# Antibody substitutions against archaeal Rpo11

Target, the archaeal DNA-directed RNA polymerase subunit Rpo11: MEIKVLENEKNRLRFEIVGGSHTLANMITKELWNEGDVTVSGYNLMHPQTQNIVILLETTKKDPKKVLLETLSSIKKKNTEFKTQFAKAMK

Starting antibody Fv, numbered sequentially along each chain: VH: QITLKESGPTLVKPTQTLTLTCTVSGFSLTGYNVHWIRQPPGKALEWLGVIFYNGNKRYNAAFMSRLTITKDNSKNQVVLTMNNMDPVDTATYYCARNDGGPTDEWYWGQGTLVTVSS VL: DIQMTQSPSSLSASVGDRVTITCKASQDIFDYLAWYQQKPGKAPKLLIYDVSNRATGVPDRFSGSGYGTDFTFTISSLQPEDIATYFCQQDKRGPYTFGQGTKLEIK

A model of the two together, with the target as the first chain:
Amino acid sequence: MEIKVLENEKNRLRFEIVGGSHTLANMITKELWNEGDVTVSGYNLMHPQTQNIVILLETTKKDPKKVLLETLSSIKKKNTEFKTQFAKAMK
Amino acid sequence: QITLKESGPTLVKPTQTLTLTCTVSGFSLTGYNVHWIRQPPGKALEWLGVIFYNGNKRYNAAFMSRLTITKDNSKNQVVLTMNNMDPVDTATYYCARNDGGPTDEWYWGQGTLVTVSS
Amino acid sequence: DIQMTQSPSSLSASVGDRVTITCKASQDIFDYLAWYQQKPGKAPKLLIYDVSNRATGVPDRFSGSGYGTDFTFTISSLQPEDIATYFCQQDKRGPYTFGQGTKLEIK
């Protein structure tokens, strides 16, 4: 997986995930949409066979890079919580 | 000068539909987001929803079934429609724009009191 | 929804006193926290954004601190014109939510 930054502006971040997946892009963009300041969150599959994904993120006032990193932290916390709850349920 | 002004009826009967218009000046609706917020007398502010610069919308889930926010960019108007009004919906209704820059400033309308009673 | 809980709900203090109000979020809101002042019959006025940044024209006596879930608002030396209700607001996630307010009075 490689990340290529296509646009990096004050309120707009556009980047490509080379060797990404539809599943990863959907999870990231859906979680980004939960952010209050996010006005655009979406992705396009540019090359179906190679799964090159382009994500677009726009915000009103917050730094899109900061917002993206916070979103990734939130996804990580959800995974950790699920792991904990599943382990609890198996005892 | 940036201004927002709420207009519409000040008295509504239970079950009726409320329509409020926010008329803006000093900025373009194609570049900024406009929020609707209300405050019941003596109570906390309640965020109702937002219409974004690009026309996308978000609603507070508590009001989503009866709330619609629309805008007309050329008329500088944002419209709140709330169906099935109830006396508990009595509040001062505000429209507000936050500054799209790094300062995170908000520009509020003066508010309009809407009373819901028989 | 993210719930914002303020403490205290009301406060009485003398001119020149240091006043402290706290706000607790039900989940991590990082630094997405603002403080407002509201006088009777008026729209809210933004004082502090992003936890600690004073809005334009806000006196130095107003300050804020915190991160994550626990936040503090301080008036370093209370003035007569500071009689108002103060509340916090999170803008991390929709719906944006507000604290219930702290009514500040002068003795």

All structures and binding outcomes here are computed predictions, not measurements.

## 1. Light-chain D91Y/K92M

Can light-chain D91Y/K92M be regarded as beneficial for engaging the target?

Prediction: No, it is highly detrimental, and the starting design remains the current lead. Light-chain Asp91 pairs with target Lys61, and light-chain Lys92 with target Glu35 and Glu70. Neutral replacements cannot form these salt bridges, which may explain why the variant has no reliable pose.

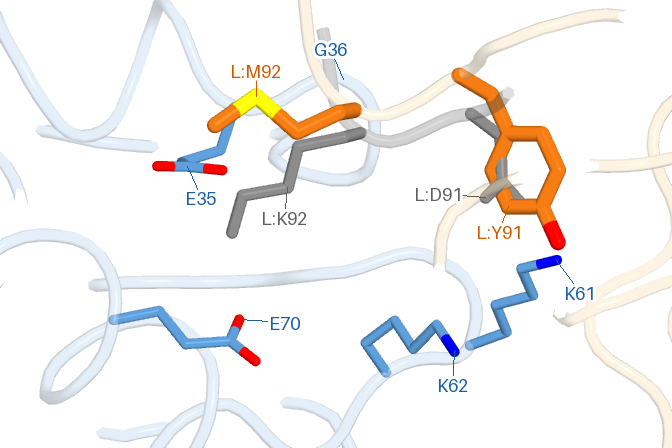
Light-chain D91Y/K92M near target Glu35, Lys61 and Glu70, with old side chains gray, new ones orange and target residues blue. In every panel, a dashed line is a polar contact in that particular model; only those that persist from model to model count as bonds in the text.

## 2. Heavy-chain R58Y/light-chain R93S

True or false: heavy-chain R58Y/light-chain R93S strengthens binding.

Prediction: False; binding gets much weaker. Heavy-chain Arg58 hydrogen-bonds to the target backbone at Trp33, Glu35 and Val38, while light-chain Arg93 rests against target Asn34. Tyrosine probably cannot reproduce that network, but the variant's placement is too uncertain to tell.

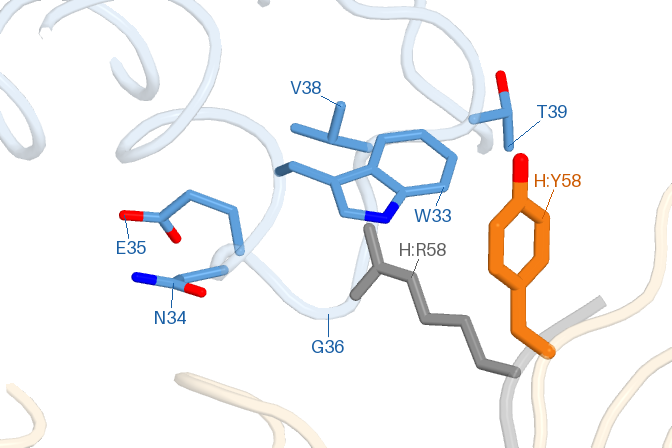
Heavy-chain R58Y, overlaid on the earlier pose, near target Trp33, Glu35 and Val38.

## 3. Heavy-chain Y53R/light-chain R93L

Does heavy-chain Y53R/light-chain R93L enhance affinity over the current lead?

Prediction: No, affinity is comparable, and the lead stays. Heavy-chain position 53 trades hydrogen bonds to target Thr39 and Glu58 for bonding to Asn11 and packing against Thr60. Light-chain Leu93 still touches target Asn34. Gains and losses may cancel.

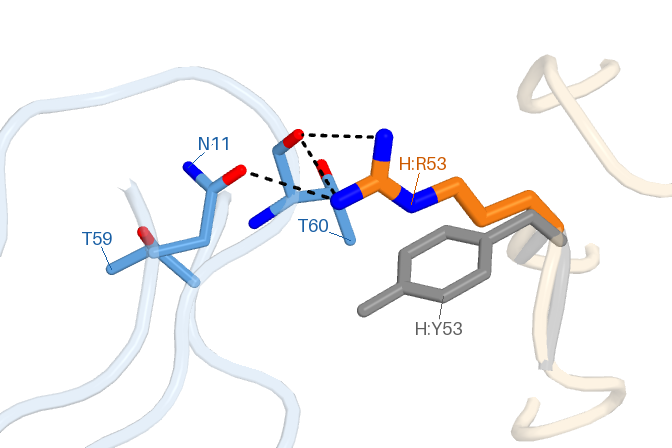
Heavy-chain Y53R near target Asn11 and Thr60, with the old binder overlaid on the new pose.

## 4. Light-chain F30Y/G94N

Which binds more tightly, light-chain F30Y/G94N or the current lead?

Prediction: The variant, by a wide margin, and it becomes the lead. Light-chain Tyr30 preserves packing against target Glu70. Light-chain Asn94 forms a backbone-to-backbone hydrogen bond with target Asn34, which glycine only grazes.

Light-chain Asp31 and Asp50 gain salt bridges to target Lys62 and Lys61, respectively, although heavy-chain Arg58 loses backbone bonds. The interface may settle differently, and neither substitution can be credited alone.

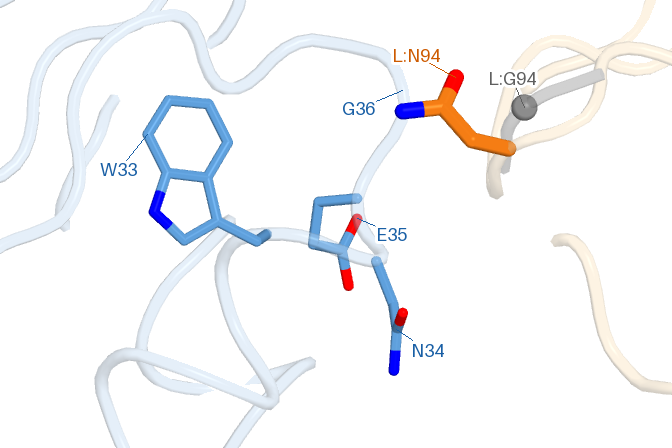
Light-chain G94N beside target Trp33 through Gly36.

## 5. Heavy-chain F52N/light-chain R93N

Does heavy-chain F52N/light-chain R93N favor or disfavor binding?

Prediction: It strongly disfavors binding, and no convincing complex emerges. In the lead, heavy-chain Phe52 lies against target Val38 and Thr39, and light-chain Arg93 pairs with target Glu31. Losing the ring, the charge or both could be responsible.

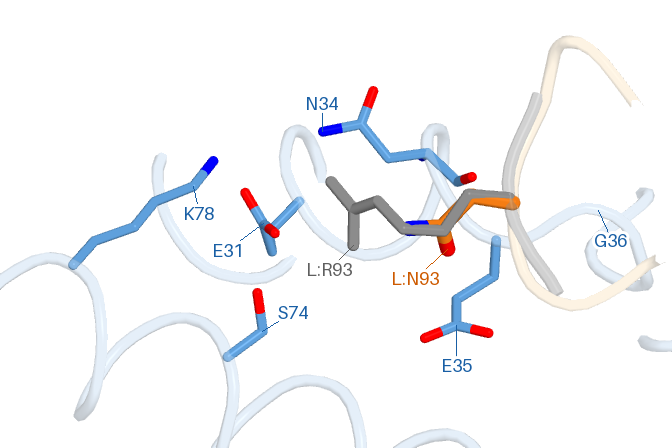
Light-chain R93N, overlaid on the earlier pose, near target Glu31, Asn34 and Lys78.

## 6. Heavy-chain F52Q/light-chain K92L

Up, down or flat: binding after heavy-chain F52Q/light-chain K92L?

Prediction: Sharply down, with no dependable pose. Glutamine removes the aromatic surface of heavy-chain Phe52, and leucine cannot replace the salt bridges from light-chain Lys92 to target Glu35 and Glu70. Either loss may be costly.

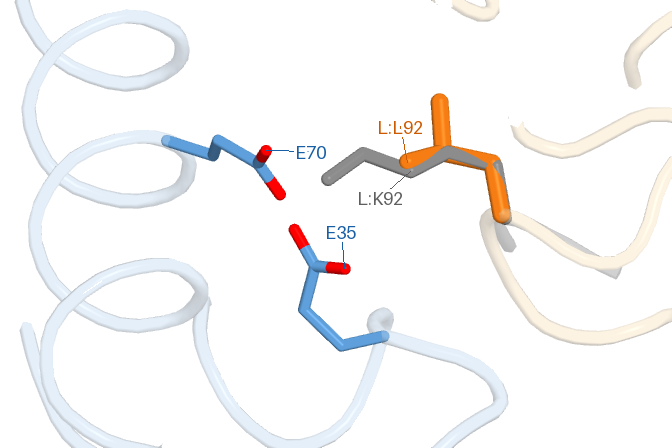
Light-chain K92L, overlaid on the earlier pose, near target Glu35 and Glu70.

## 7. Heavy-chain R58K/light-chain R93K

Can heavy-chain R58K/light-chain R93K be regarded as beneficial?

Prediction: Yes, and both substitutions join the lead. Heavy-chain Lys58 hydrogen-bonds to the target backbone at Trp33, Glu35 and Val38, where the previous lead's arginine only packs against Trp33. Light-chain Lys93 keeps the salt bridge to target Glu31, adds Glu35 and no longer crowds the positive target Lys78. Lysine's compact charged tip may fit better at either site.

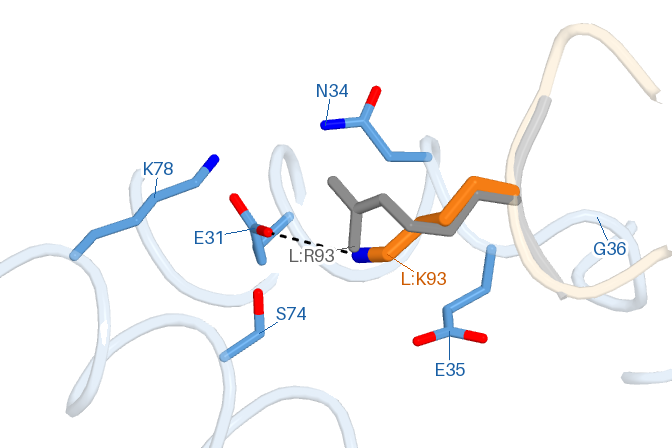
Light-chain R93K near target Glu31, Glu35 and Lys78.

## 8. Heavy-chain N54Y/light-chain D28E

True or false: heavy-chain N54Y/light-chain D28E strengthens binding.

Prediction: False; binding gets weaker. Heavy-chain Tyr54 gains contacts with target Thr39 and Val40, but heavy-chain Tyr53 and Asn56 lose their hydrogen bonds to that threonine. Light-chain Glu28 also drops aspartate's salt bridge to target Lys77. The larger side chains seem to disrupt more than they add.

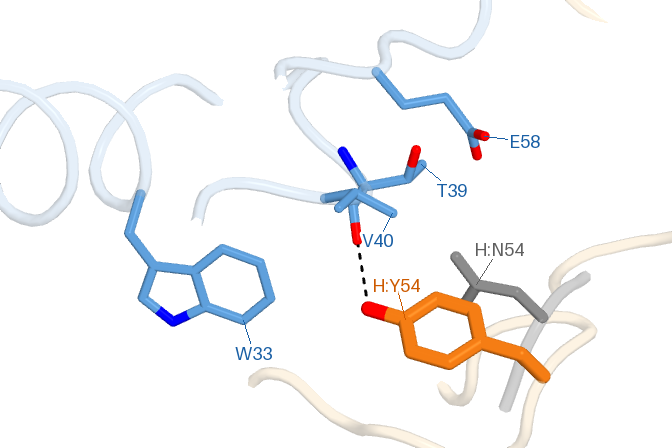
Heavy-chain N54Y near target Thr39 and Val40.

## 9. Heavy-chain N54K/K57I

Does heavy-chain N54K/K57I enhance affinity over the current lead?

Prediction: No, affinity is diminished. Heavy-chain Lys54 gains a salt bridge to target Glu58, while heavy-chain Tyr53 loses its hold on target Thr39 and Glu58. Heavy-chain position 57 only brushes target Trp33 either way. Again, a larger residue at 54 may displace its neighbor.

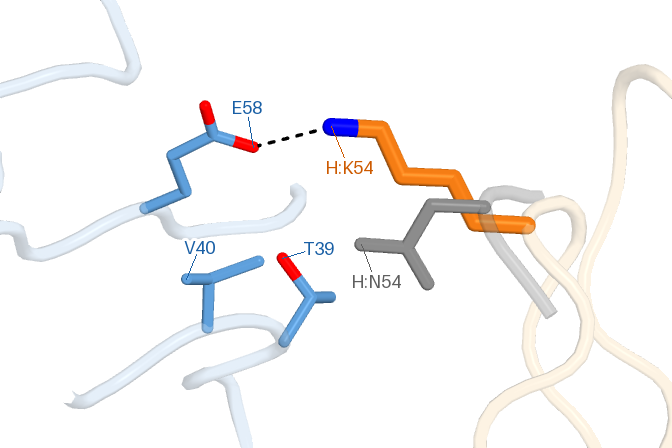
Heavy-chain N54K near target Thr39, Val40 and Glu58.

## 10. Heavy-chain F52M/K58R

Which binds more tightly, heavy-chain F52M/K58R or the current lead?

Prediction: The lead, by far; the variant cannot be placed with confidence. Flexible methionine may not match the packing of heavy-chain Phe52 against target Thr39, and arginine may disturb the bonds from heavy-chain Lys58 to the target backbone.

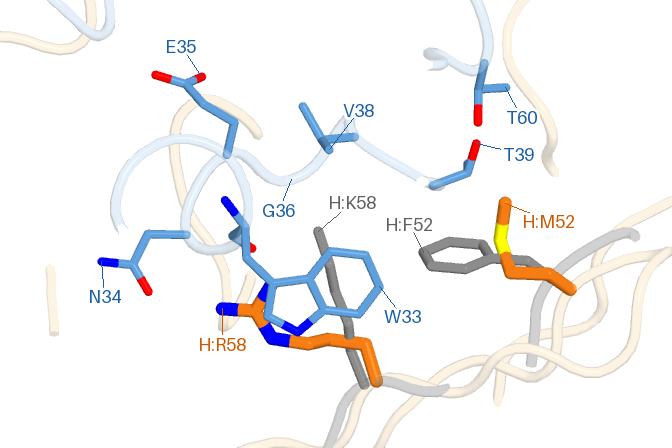
Heavy-chain F52M/K58R, overlaid on the earlier pose, near target Trp33, Val38 and Thr39.

## 11. Heavy-chain Y53R/light-chain Y96W

Does heavy-chain Y53R/light-chain Y96W favor or disfavor binding?

Prediction: It disfavors binding. Heavy-chain Arg53 gives up tyrosine's bonds to target Thr39 and Glu58, without the replacement contacts of variant 3. Light-chain Trp96 still covers target Gly36 but loses the hydrogen bond to its backbone. Both tyrosine hydroxyls may contribute.

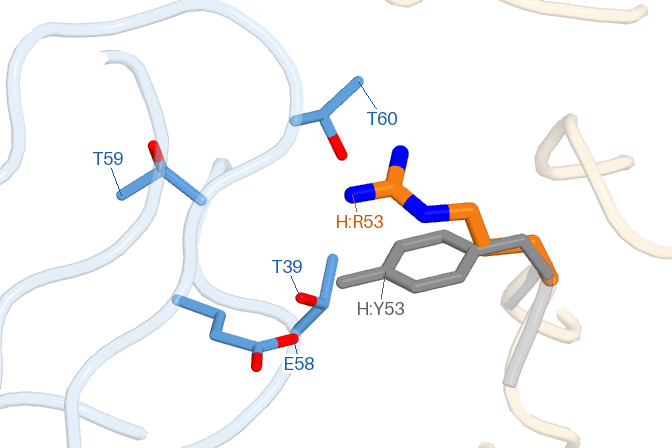
Heavy-chain Y53R near target Thr39, Glu58 and Thr59.

## 12. Heavy-chain N33H/light-chain D50Y

Up, down or flat: binding after heavy-chain N33H/light-chain D50Y?

Prediction: Far down. Packing replaces both the hydrogen bond from heavy-chain Asn33 to target Thr60 and the salt bridges from light-chain Asp50 to target Lys61 and Lys62. Heavy-chain Tyr53 also releases target Thr39. Bulk appears a poor substitute for polar pairing here.

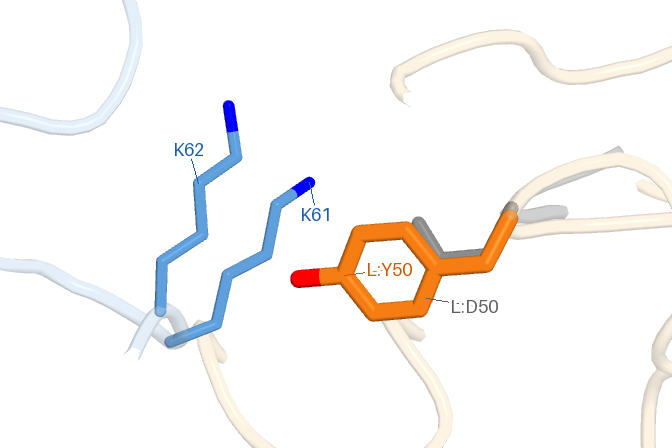
Light-chain D50Y beside target Lys61 and Lys62.

## 13. Heavy-chain Y53F/light-chain Y32R

Can heavy-chain Y53F/light-chain Y32R be regarded as beneficial?

Prediction: No, it is detrimental. Heavy-chain Phe53 retains packing against target Thr39 but lacks the hydrogen-bonding hydroxyl. Light-chain Arg32 loses tyrosine's contacts with target Glu70 and brings positive charge near target Lys61 and Lys62, probably causing repulsion.

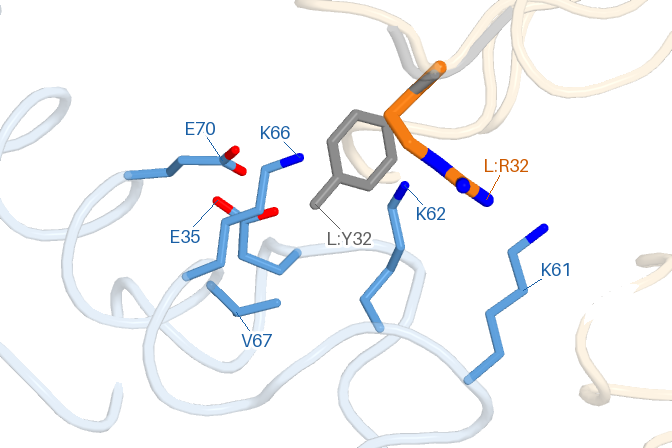
Light-chain Y32R near target Lys61, Lys62 and Glu70.

## 14. Light-chain Y30N/D31E

True or false: light-chain Y30N/D31E strengthens binding.

Prediction: False; binding gets weaker. Light-chain Asn30 scarcely reaches target Glu70, against which tyrosine packs. Light-chain Glu31 keeps the salt bridge to target Lys66 but loses Lys62 and approaches the negative Glu70. Lost packing and poorer charge placement may both matter.

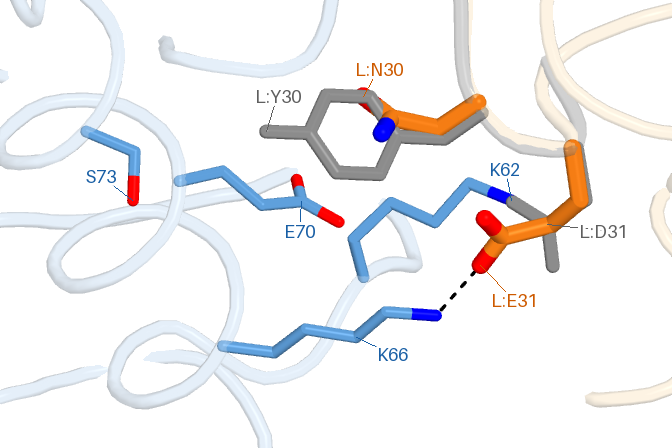
Light-chain Y30N/D31E near target Lys62, Lys66 and Glu70.

## 15. Heavy-chain K58R/light-chain Y32W

Does heavy-chain K58R/light-chain Y32W enhance affinity over the current lead?

Prediction: No, affinity is greatly diminished. Heavy-chain Arg58 keeps the bond to the target backbone at Trp33 but loses those at Glu35 and Val38. Light-chain Trp32 contacts target Asp37, Lys62 and Val67, giving up tyrosine's hydrogen bond to Glu70. The new packing apparently cannot offset the polar losses.

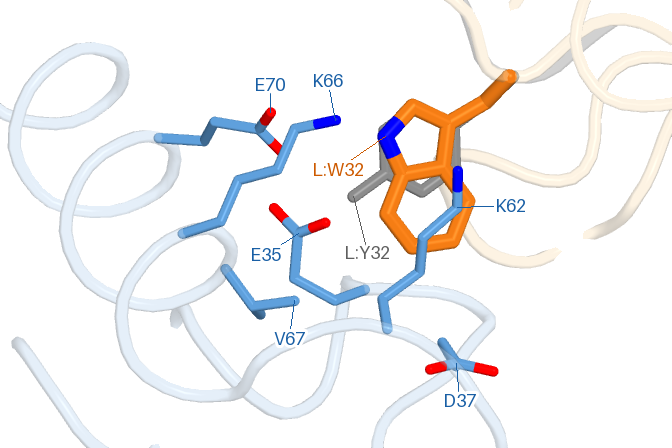
Light-chain Y32W near target Asp37, Lys62, Val67 and Glu70.

## What the target wants from a binder

The best design is variant 7, carrying heavy-chain R58K and light-chain F30Y/R93K/G94N: VH: QITLKESGPTLVKPTQTLTLTCTVSGFSLTGYNVHWIRQPPGKALEWLGVIFYNGNKKYNAAFMSRLTITKDNSKNQVVLTMNNMDPVDTATYYCARNDGGPTDEWYWGQGTLVTVSS VL: DIQMTQSPSSLSASVGDRVTITCKASQDIYDYLAWYQQKPGKAPKLLIYDVSNRATGVPDRFSGSGYGTDFTFTISSLQPEDIATYFCQQDKKNPYTFGQGTKLEIK

It is predicted to bind far better than the start, with moderate confidence in the modelled interface.

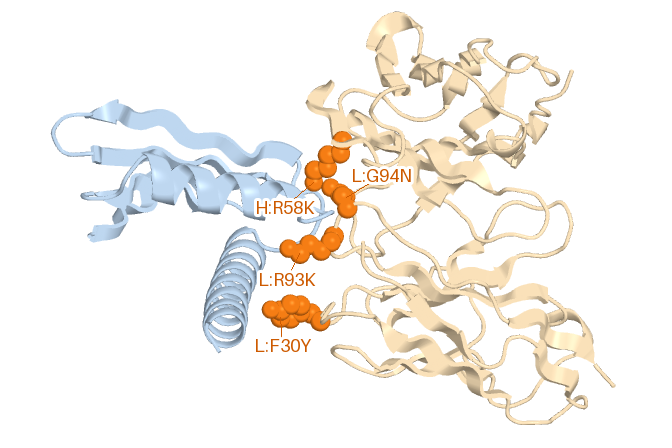
The final complex, with the target pale blue, the binder pale orange and side chains that differ from the start as orange spheres.

Because substitutions come in pairs, preferences at single positions are inferences. On the light chain, the predictions favor matched charges: aspartates at 28, 31 and 50 facing target lysines, and lysines at 92 and 93 facing target glutamates. They also favor light-chain Tyr30 and Tyr32 against target Glu70, and light-chain Asn94 and Tyr96 bonding to the target backbone at Asn34 and Gly36.

On the heavy chain, they favor Lys58 for bonding to the target backbone, Asn33 for target Thr60, and aromatic Phe52 and Tyr53 with polar Asn56 around target Thr39.

Changes to avoid, by these predictions, include neutralizing salt-bridge partners, removing the ring at heavy-chain 52, enlarging heavy-chain 54, placing positive charge at light-chain 32 and trading hydrogen bonds for bulk.